Mutating a minibinder against a Bacillota HD domain-containing protein

The target was an HD domain-containing protein from Bacillota, possibly a single domain of it.

Target sequence: MVSSALLLQDMAVYNAPDVRRVNHALKVYGFACMLGKSENLPEKEQLTLEFAAALHDIGIHAAEQKYGSSAGPYQEKEGPAIAREMLEKRGVSPEMTARVCQLIGRHHTYTNIDGQDCQLLIEADFLVNLDEDGASKETVQNVRKNIFRSTSGKTLLDALFL

Starting binder: RRRRDDDDDDDEEIIKEARKFSKEELINALQYLGVVFDDDELKNGKYTKEELVELYREYRRRRRRRR

All structures and binding outcomes here were predicted by computer, not measured.

Round 1 introduced Gln31Leu and Asp39Met into the starting binder, and the target was predicted to find it a tighter partner. Gln31, in the binder's second helix, had rested against target Tyr110. Leucine kept that contact and also reached target Asn146, plausibly because a nonpolar side chain sits more comfortably beside an aromatic ring. Position 39, in the third helix, made no lasting contact as either residue. The gain could not be assigned to one mutation, and both went forward in the current lead.

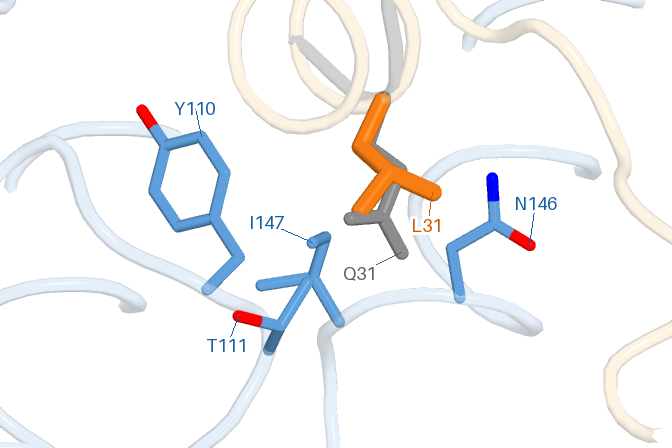
Gln31Leu near target Tyr110 and Asn146, with the old side chain in gray, the new one in orange and target residues in blue. The close-ups each come from a single predicted structure, whose polar contacts are dashed; the discussion ignores those that don't recur across predictions.

Round 2 tested Tyr32Asp, which was expected to weaken the complex. Binder Tyr32, also in the second helix, had lain against target Tyr110, Phe126 and Asn129 and hydrogen-bonded to target Asp133. Aspartate hydrogen-bonded to target His108 and Tyr110 but no longer reached the other three, and binder Val35 lost its backbone hydrogen bond to target Asn146. A negative charge may have been unwelcome in a partly aromatic site near Asp133. Tyr32 stayed.

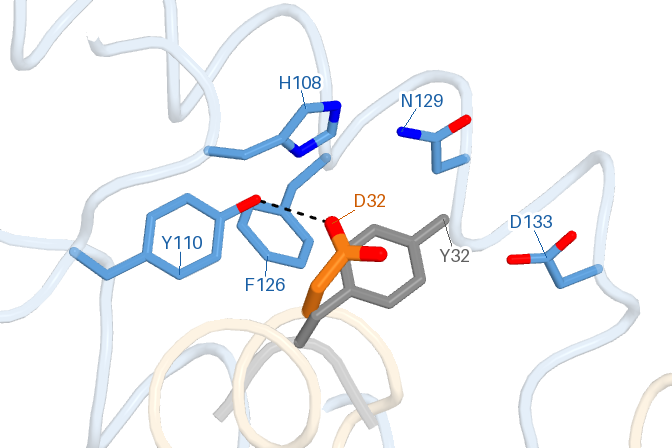
Tyr32Asp with target His108, Tyr110, Phe126, Asn129 and Asp133.

In round 3, Asn28Thr in the second helix was predicted to strongly disfavor binding. Binder Asn28 had nestled against target Thr109 and Tyr110 and hydrogen-bonded to the backbone of Tyr110. The mutant could not be placed reliably on the target, so there were no new contacts to compare. Threonine is shorter, branches close to the backbone and lacks an amide, so it probably could not reproduce that fit. Asn28 was retained.

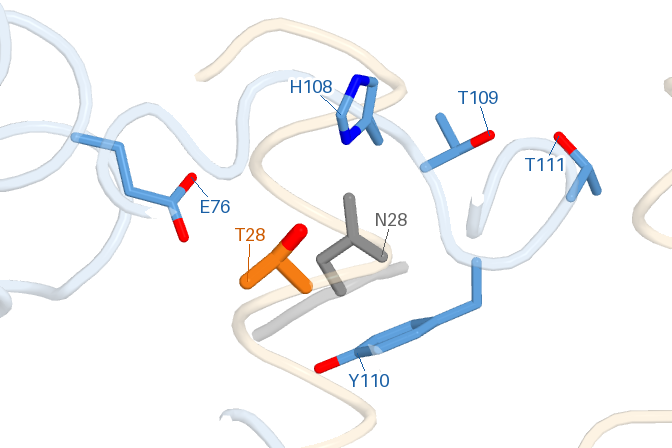
Asn28Thr with target Thr109, Tyr110 and Thr111.

Round 4 made the Leu31Gln, Lys46Glu variant, which was predicted to bind worse than the current lead. Restoring glutamine kept the contact with target Tyr110 but gave up the one with target Asn146. Binder position 46, in a loop, had no persistent contact before or after. Since Met39 was still present, this supported a role for Leu31 in round 1, though the charge reversal at 46 could also have mattered. Neither mutation was kept.

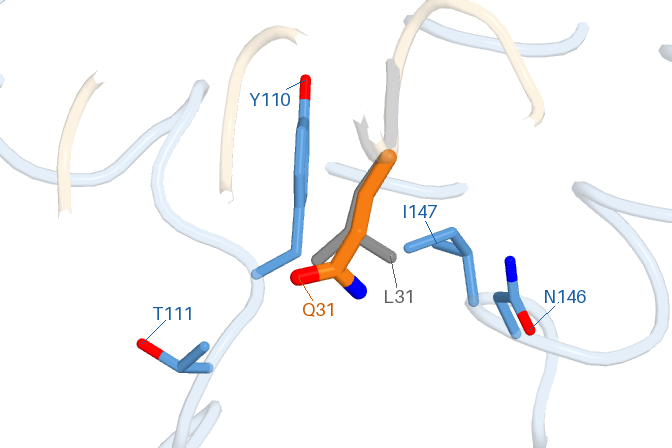
Leu31Gln with target Tyr110 and Asn146.

Engineered into the current lead in round 5, Leu33Tyr left predicted binding about the same. Both side chains only grazed target Thr139. Although it followed Tyr32 in the second helix, this position apparently offered a larger ring little to engage, and Leu33 remained.

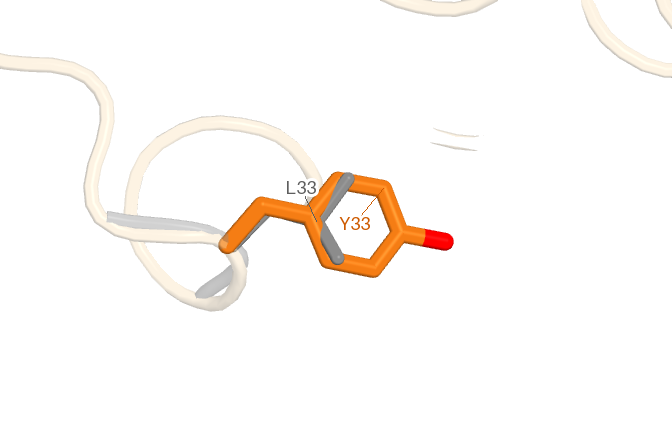
Leu33Tyr, with no target residue close enough to draw.

With Glu17Gln, Tyr32Phe and Val35Ala in round 6, the target was expected to find the binder an essentially unchanged partner. Phe32 kept the packing against target Tyr110, Phe126 and Asn129 but had no hydroxyl for Asp133, which suggested that this hydrogen bond was dispensable. Binder Ala35, in the loop after the second helix, still bonded to target Asn146, as a backbone interaction can survive a side-chain change. Position 17, in the first helix, had brushed target Ser69 and Ala71 and now brushed only Ser69. None of the three was adopted.

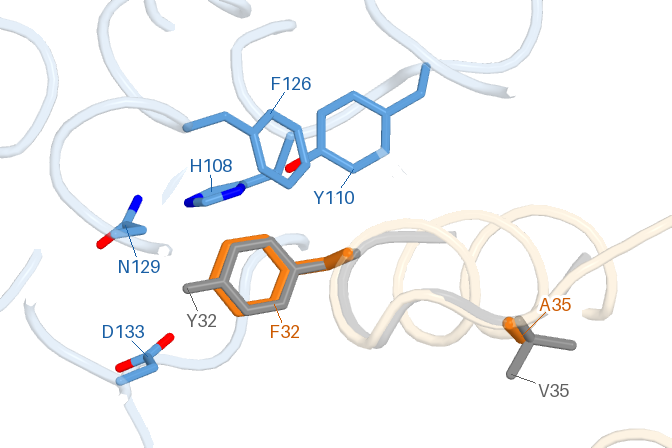
Tyr32Phe and Val35Ala with target Tyr110, Phe126, Asn129 and Asp133.

Round 7 paired Leu31Ile with Tyr32Trp, a combination expected to weaken the complex. Ile31 added target Ile147 to its contacts with Tyr110 and Asn146. Trp32 kept the tyrosine's packing and added target His108, but lost the hydrogen bond to Asp133. Round 6 had tolerated that loss, so the contacts did not readily explain the result. The bulkier ring or the differently branched isoleucine may have fitted awkwardly, and both were dropped.

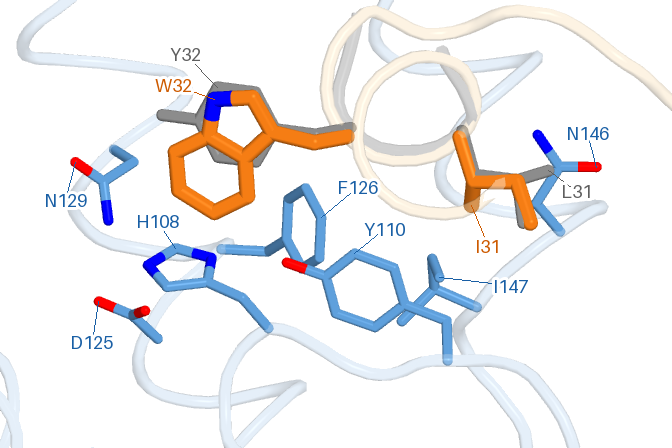
Leu31Ile and Tyr32Trp with target His108, Tyr110, Phe126, Asn129, Asn146 and Ile147.

In round 8, Tyr32Gln and Leu33Asp together had a roughly neutral influence on predicted binding. Gln32 touched target Tyr110 and hydrogen-bonded to His108, giving up Phe126, Asn129 and Asp133. Binder Val35 lost its bond to target Asn146, while Asp33, like leucine, hardly met target Thr139. These losses resembled those of round 2 without the penalty, which pointed toward aspartate's charge at position 32 as the earlier problem. The current lead stood.

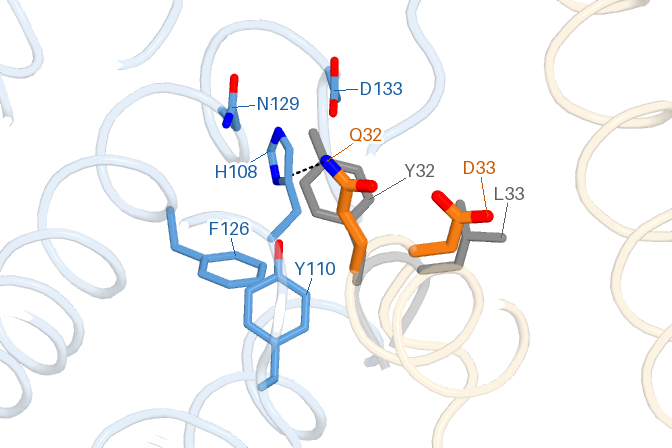
Tyr32Gln and Leu33Asp with target His108, Tyr110, Phe126, Asn129 and Asp133.

The round 9 variant, Glu24Tyr with Val36Asn, was predicted to bind about as well as the current lead. In the second helix, Glu24 had made only marginal contact with target Thr111, whereas tyrosine hydrogen-bonded to it and lay against target Thr109. In the following loop, binder Asn36 kept valine's contact with target Asn142 and added a hydrogen bond to target Lys145. Exposed hydrogen bonds often do little more than replace bonds to water, which may explain the lack of gain. Neither mutation went forward.

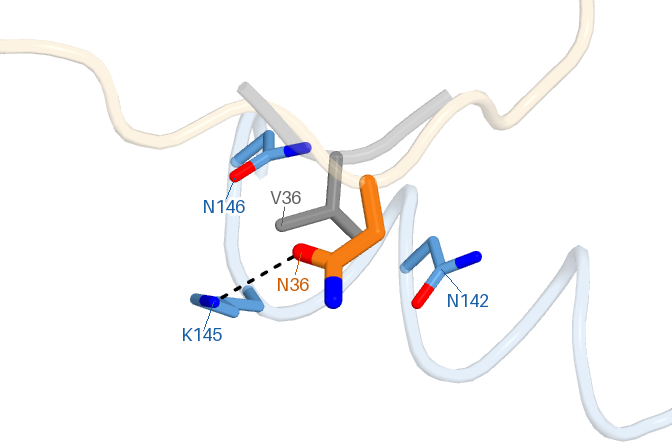
Val36Asn with target Asn142, Lys145 and Asn146.

Engineered into the current lead in round 10, Val36Asp tightened predicted binding. Aspartate still rested against target Asn142 and now formed a salt bridge with target Lys145. The similarly sized but neutral asparagine had brought no gain alongside Glu24Tyr, so charge attraction was the likely benefit. Asp36 became part of the current lead.

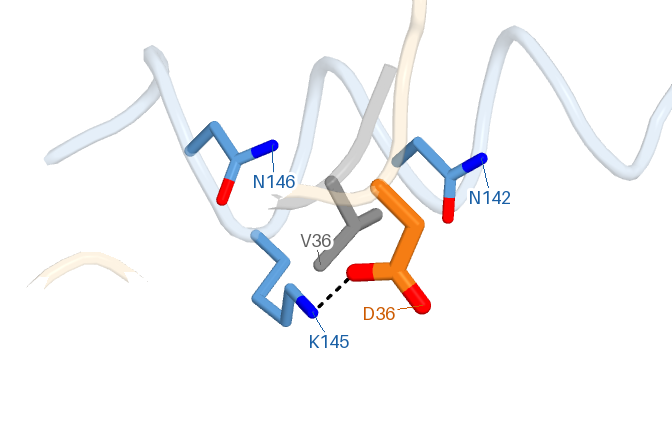
Val36Asp with target Asn142, Lys145 and Asn146.

With Leu33Phe in round 11, the target was predicted to find the binder neither a tighter nor a looser partner. Phenylalanine stayed at the fringe of target Thr139, as leucine had. Elsewhere, binder Arg66 gained a hydrogen bond to the backbone of target Asp133, with no evident benefit. Leu33 was kept.

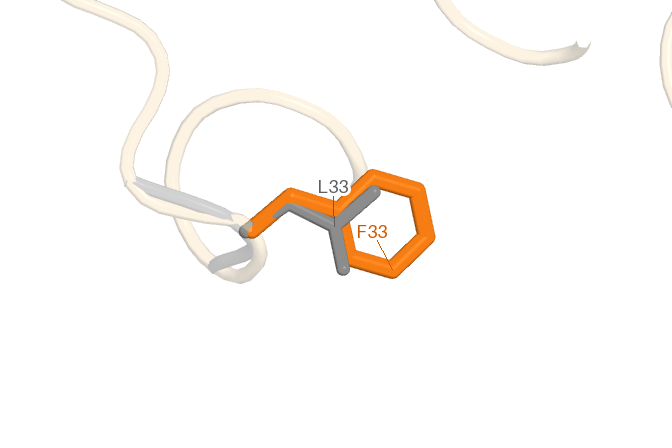
Leu33Phe, with no target residue near enough to show.

Round 12 combined Asp10Arg and Leu33Arg, which were expected to leave the complex about as stable as before. Binder position 10, in the first helix, had no regular contact with either charge, and Arg33 only skimmed target Thr139. Position 33 had now tolerated aromatic, acidic and basic side chains, consistent with a place at the edge of the interface. The current lead did not change.

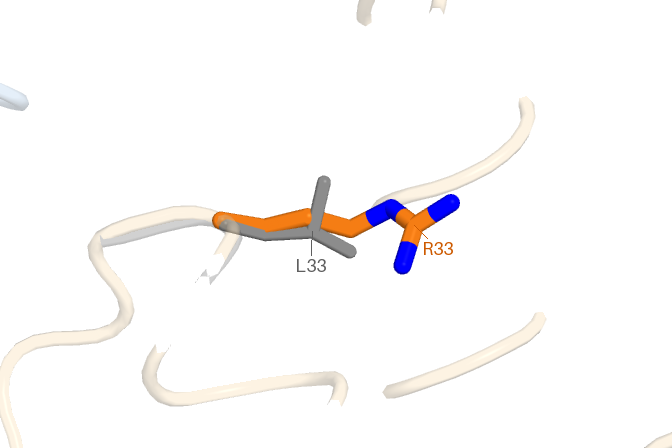
Leu33Arg, with no target residue within drawing range.

In round 13, Tyr32Asp with Arg57Glu was predicted to disfavor binding. Asp32 touched and hydrogen-bonded to target Tyr110, but lost the tyrosine's contacts with Phe126, Asn129 and Asp133. Binder position 57, in the fourth helix, did not engage the target consistently in either form. Given round 2, Asp32 was the likelier cause, and both mutations were discarded.

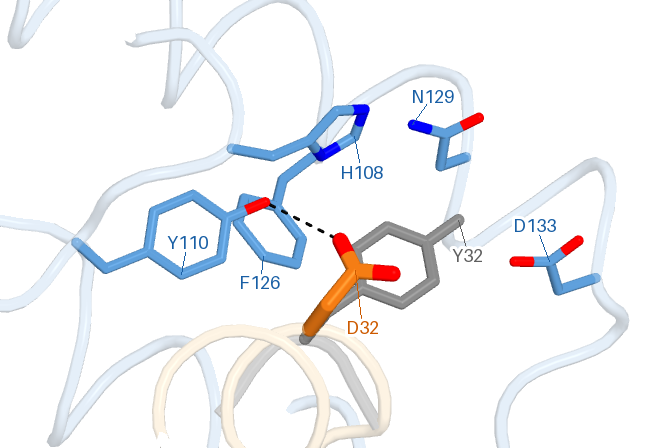
Tyr32Asp with target Tyr110, Phe126, Asn129 and Asp133.

Round 14 made the Tyr32Asp variant alone, and it was predicted to bind worse than the current lead. Its contacts again narrowed to target Tyr110. This showed that the aspartate was enough to incur a penalty without Arg57Glu, even with Asp36 in place. Tyr32 stayed.

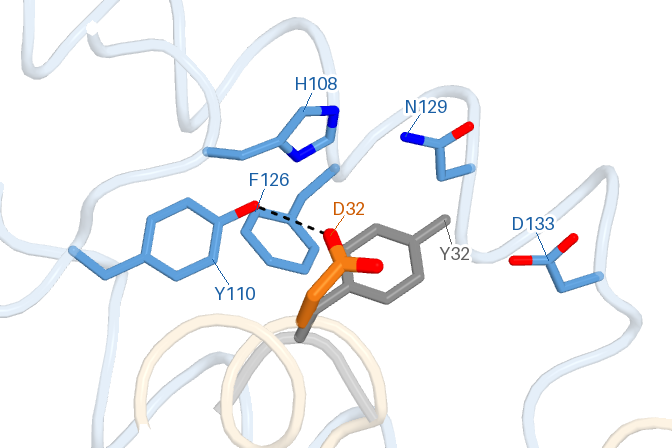
Tyr32Asp beside target His108, Tyr110, Phe126, Asn129 and Asp133.

Engineered into the current lead in round 15, Tyr32His and Val53Ile roughly preserved predicted binding. His32 touched and hydrogen-bonded to target Tyr110 and lost Phe126, Asn129 and Asp133, just as aspartate had. Binder position 53, in the fourth helix, had no lasting contact before or after. Histidine is usually uncharged, so the contrast again suggested that negative charge at 32 cost more than lost packing. Neither mutation was taken up.

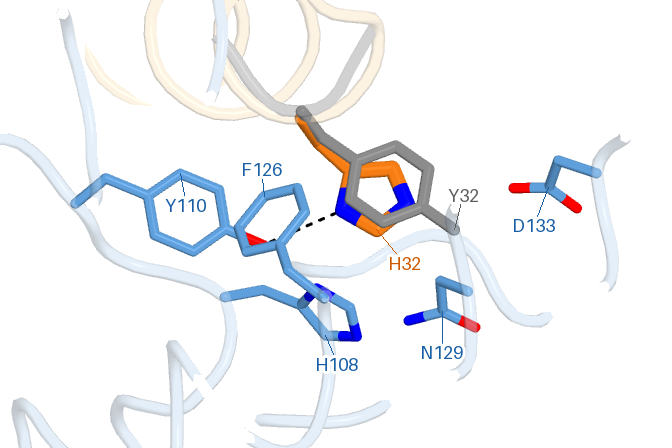
Tyr32His with target Tyr110, Phe126, Asn129 and Asp133.

With Glu12Gln, Tyr32Asp and Gly45Glu in round 16, the target was expected to find the binder a looser partner. Binder positions 12, in the first helix, and 45, in a loop, had no persistent contacts in either design. Asp32 once more held only target Tyr110 and probably accounted for the decline. The set was not carried forward.

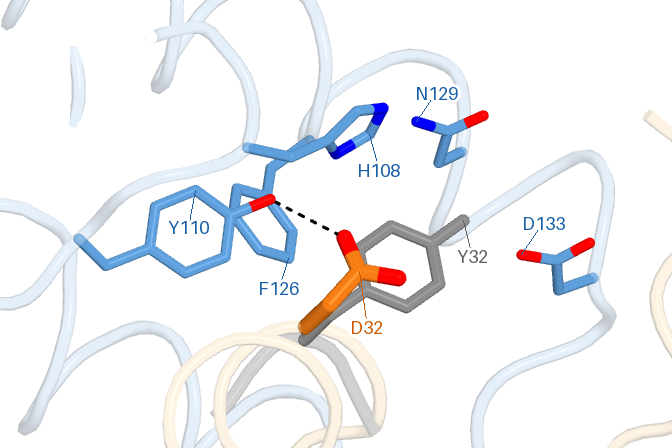
Tyr32Asp among target Tyr110, Phe126, Asn129 and Asp133.

Round 17 introduced Arg4Gln, Glu12Gln and Phe37Leu, which together were expected to strengthen the complex. The two first-helix positions made no lasting contacts before or after. In the loop, binder Phe37 had only brushed target Lys145 and Asn146, whereas Leu37 hydrogen-bonded to Asn146 through its backbone. Binder Met39 gained a backbone bond to Asn146 too, and Val35 lost its own. Binder Asp38 took over the salt bridge to Lys145 from Asp36, which left target Asn142 and lay near the like-charged target Glu138. The smaller leucine may have let the loop settle differently, but no mutation was isolated. All three entered the current lead.

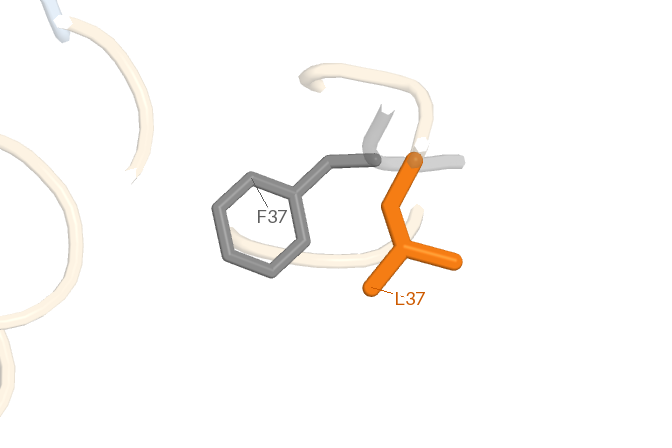
Phe37Leu, with no target residue close enough to be shown.

In round 18, Tyr32Asp, Arg57Glu and Arg66Ala together were predicted to strongly disfavor binding. Asp32 hydrogen-bonded to target His108 and Tyr110 but lost Phe126, Asn129 and Asp133. Binder positions 57 and 66, both in the fourth helix, had no stable contacts either way. Binder Asp36 regained target Asn142, but Asn28 lost its packing against Tyr110 and Asp38 lost its salt bridge to Lys145. The disruption thus extended beyond position 32, although each mutation's share was unclear. None was kept.

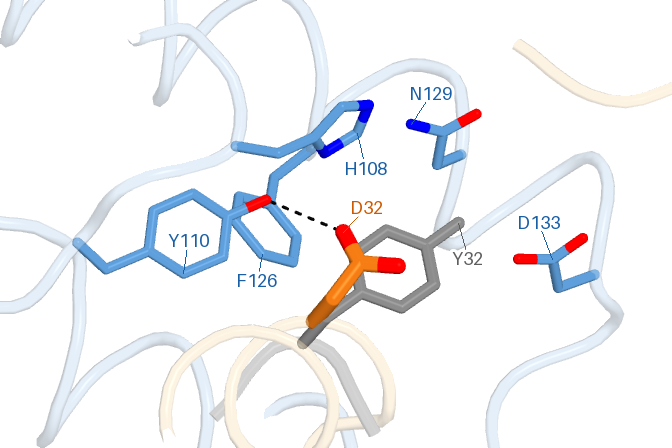
Tyr32Asp and target His108, Tyr110, Phe126, Asn129 and Asp133.

The best design was the one from round 17, carrying Arg4Gln, Glu12Gln, Gln31Leu, Val36Asp, Phe37Leu and Asp39Met. It was predicted to bind far better than the starting binder, with a confidently modelled interface.

Best design: RRRQDDDDDDDQEIIKEARKFSKEELINALLYLGVDLDMDELKNGKYTKEELVELYREYRRRRRRRR

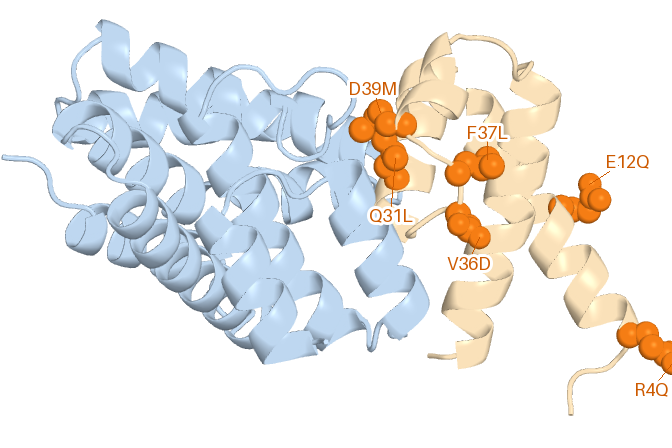
The final complex, with the target in pale blue, the binder in pale orange and side chains that differ from the start as orange spheres.

Overall, the predictions favored a binder whose second helix gripped the target loop around Tyr110. They favored asparagine at binder position 28, bonded to that loop's backbone, and leucine at 31, spanning target Tyr110 and Asn146. At 32, tyrosine covered target His108, Tyr110, Phe126 and Asn129 and reached Asp133, though phenylalanine, glutamine and histidine were tolerated in combinations. Position 33 accepted every side chain tried.

In the binder's following loop, the predictions favored an acidic side chain within reach of target Lys145, first Asp36 and later Asp38, along with backbone hydrogen bonds to target Asn142 and Asn146. The best design also set binder Phe21 against target Ala71, Pro73 and Tyr74, binder Glu25 against Pro73, binder Glu24, Met39 and Lys43 at target Thr111, and binder Arg63 in a salt bridge with Asp133, but none of these was tested alone. The clearest things to avoid, by these predictions, were threonine at 28 and aspartate at 32, with weaker evidence against glutamine at 31 and the pairing of Ile31 with Trp32.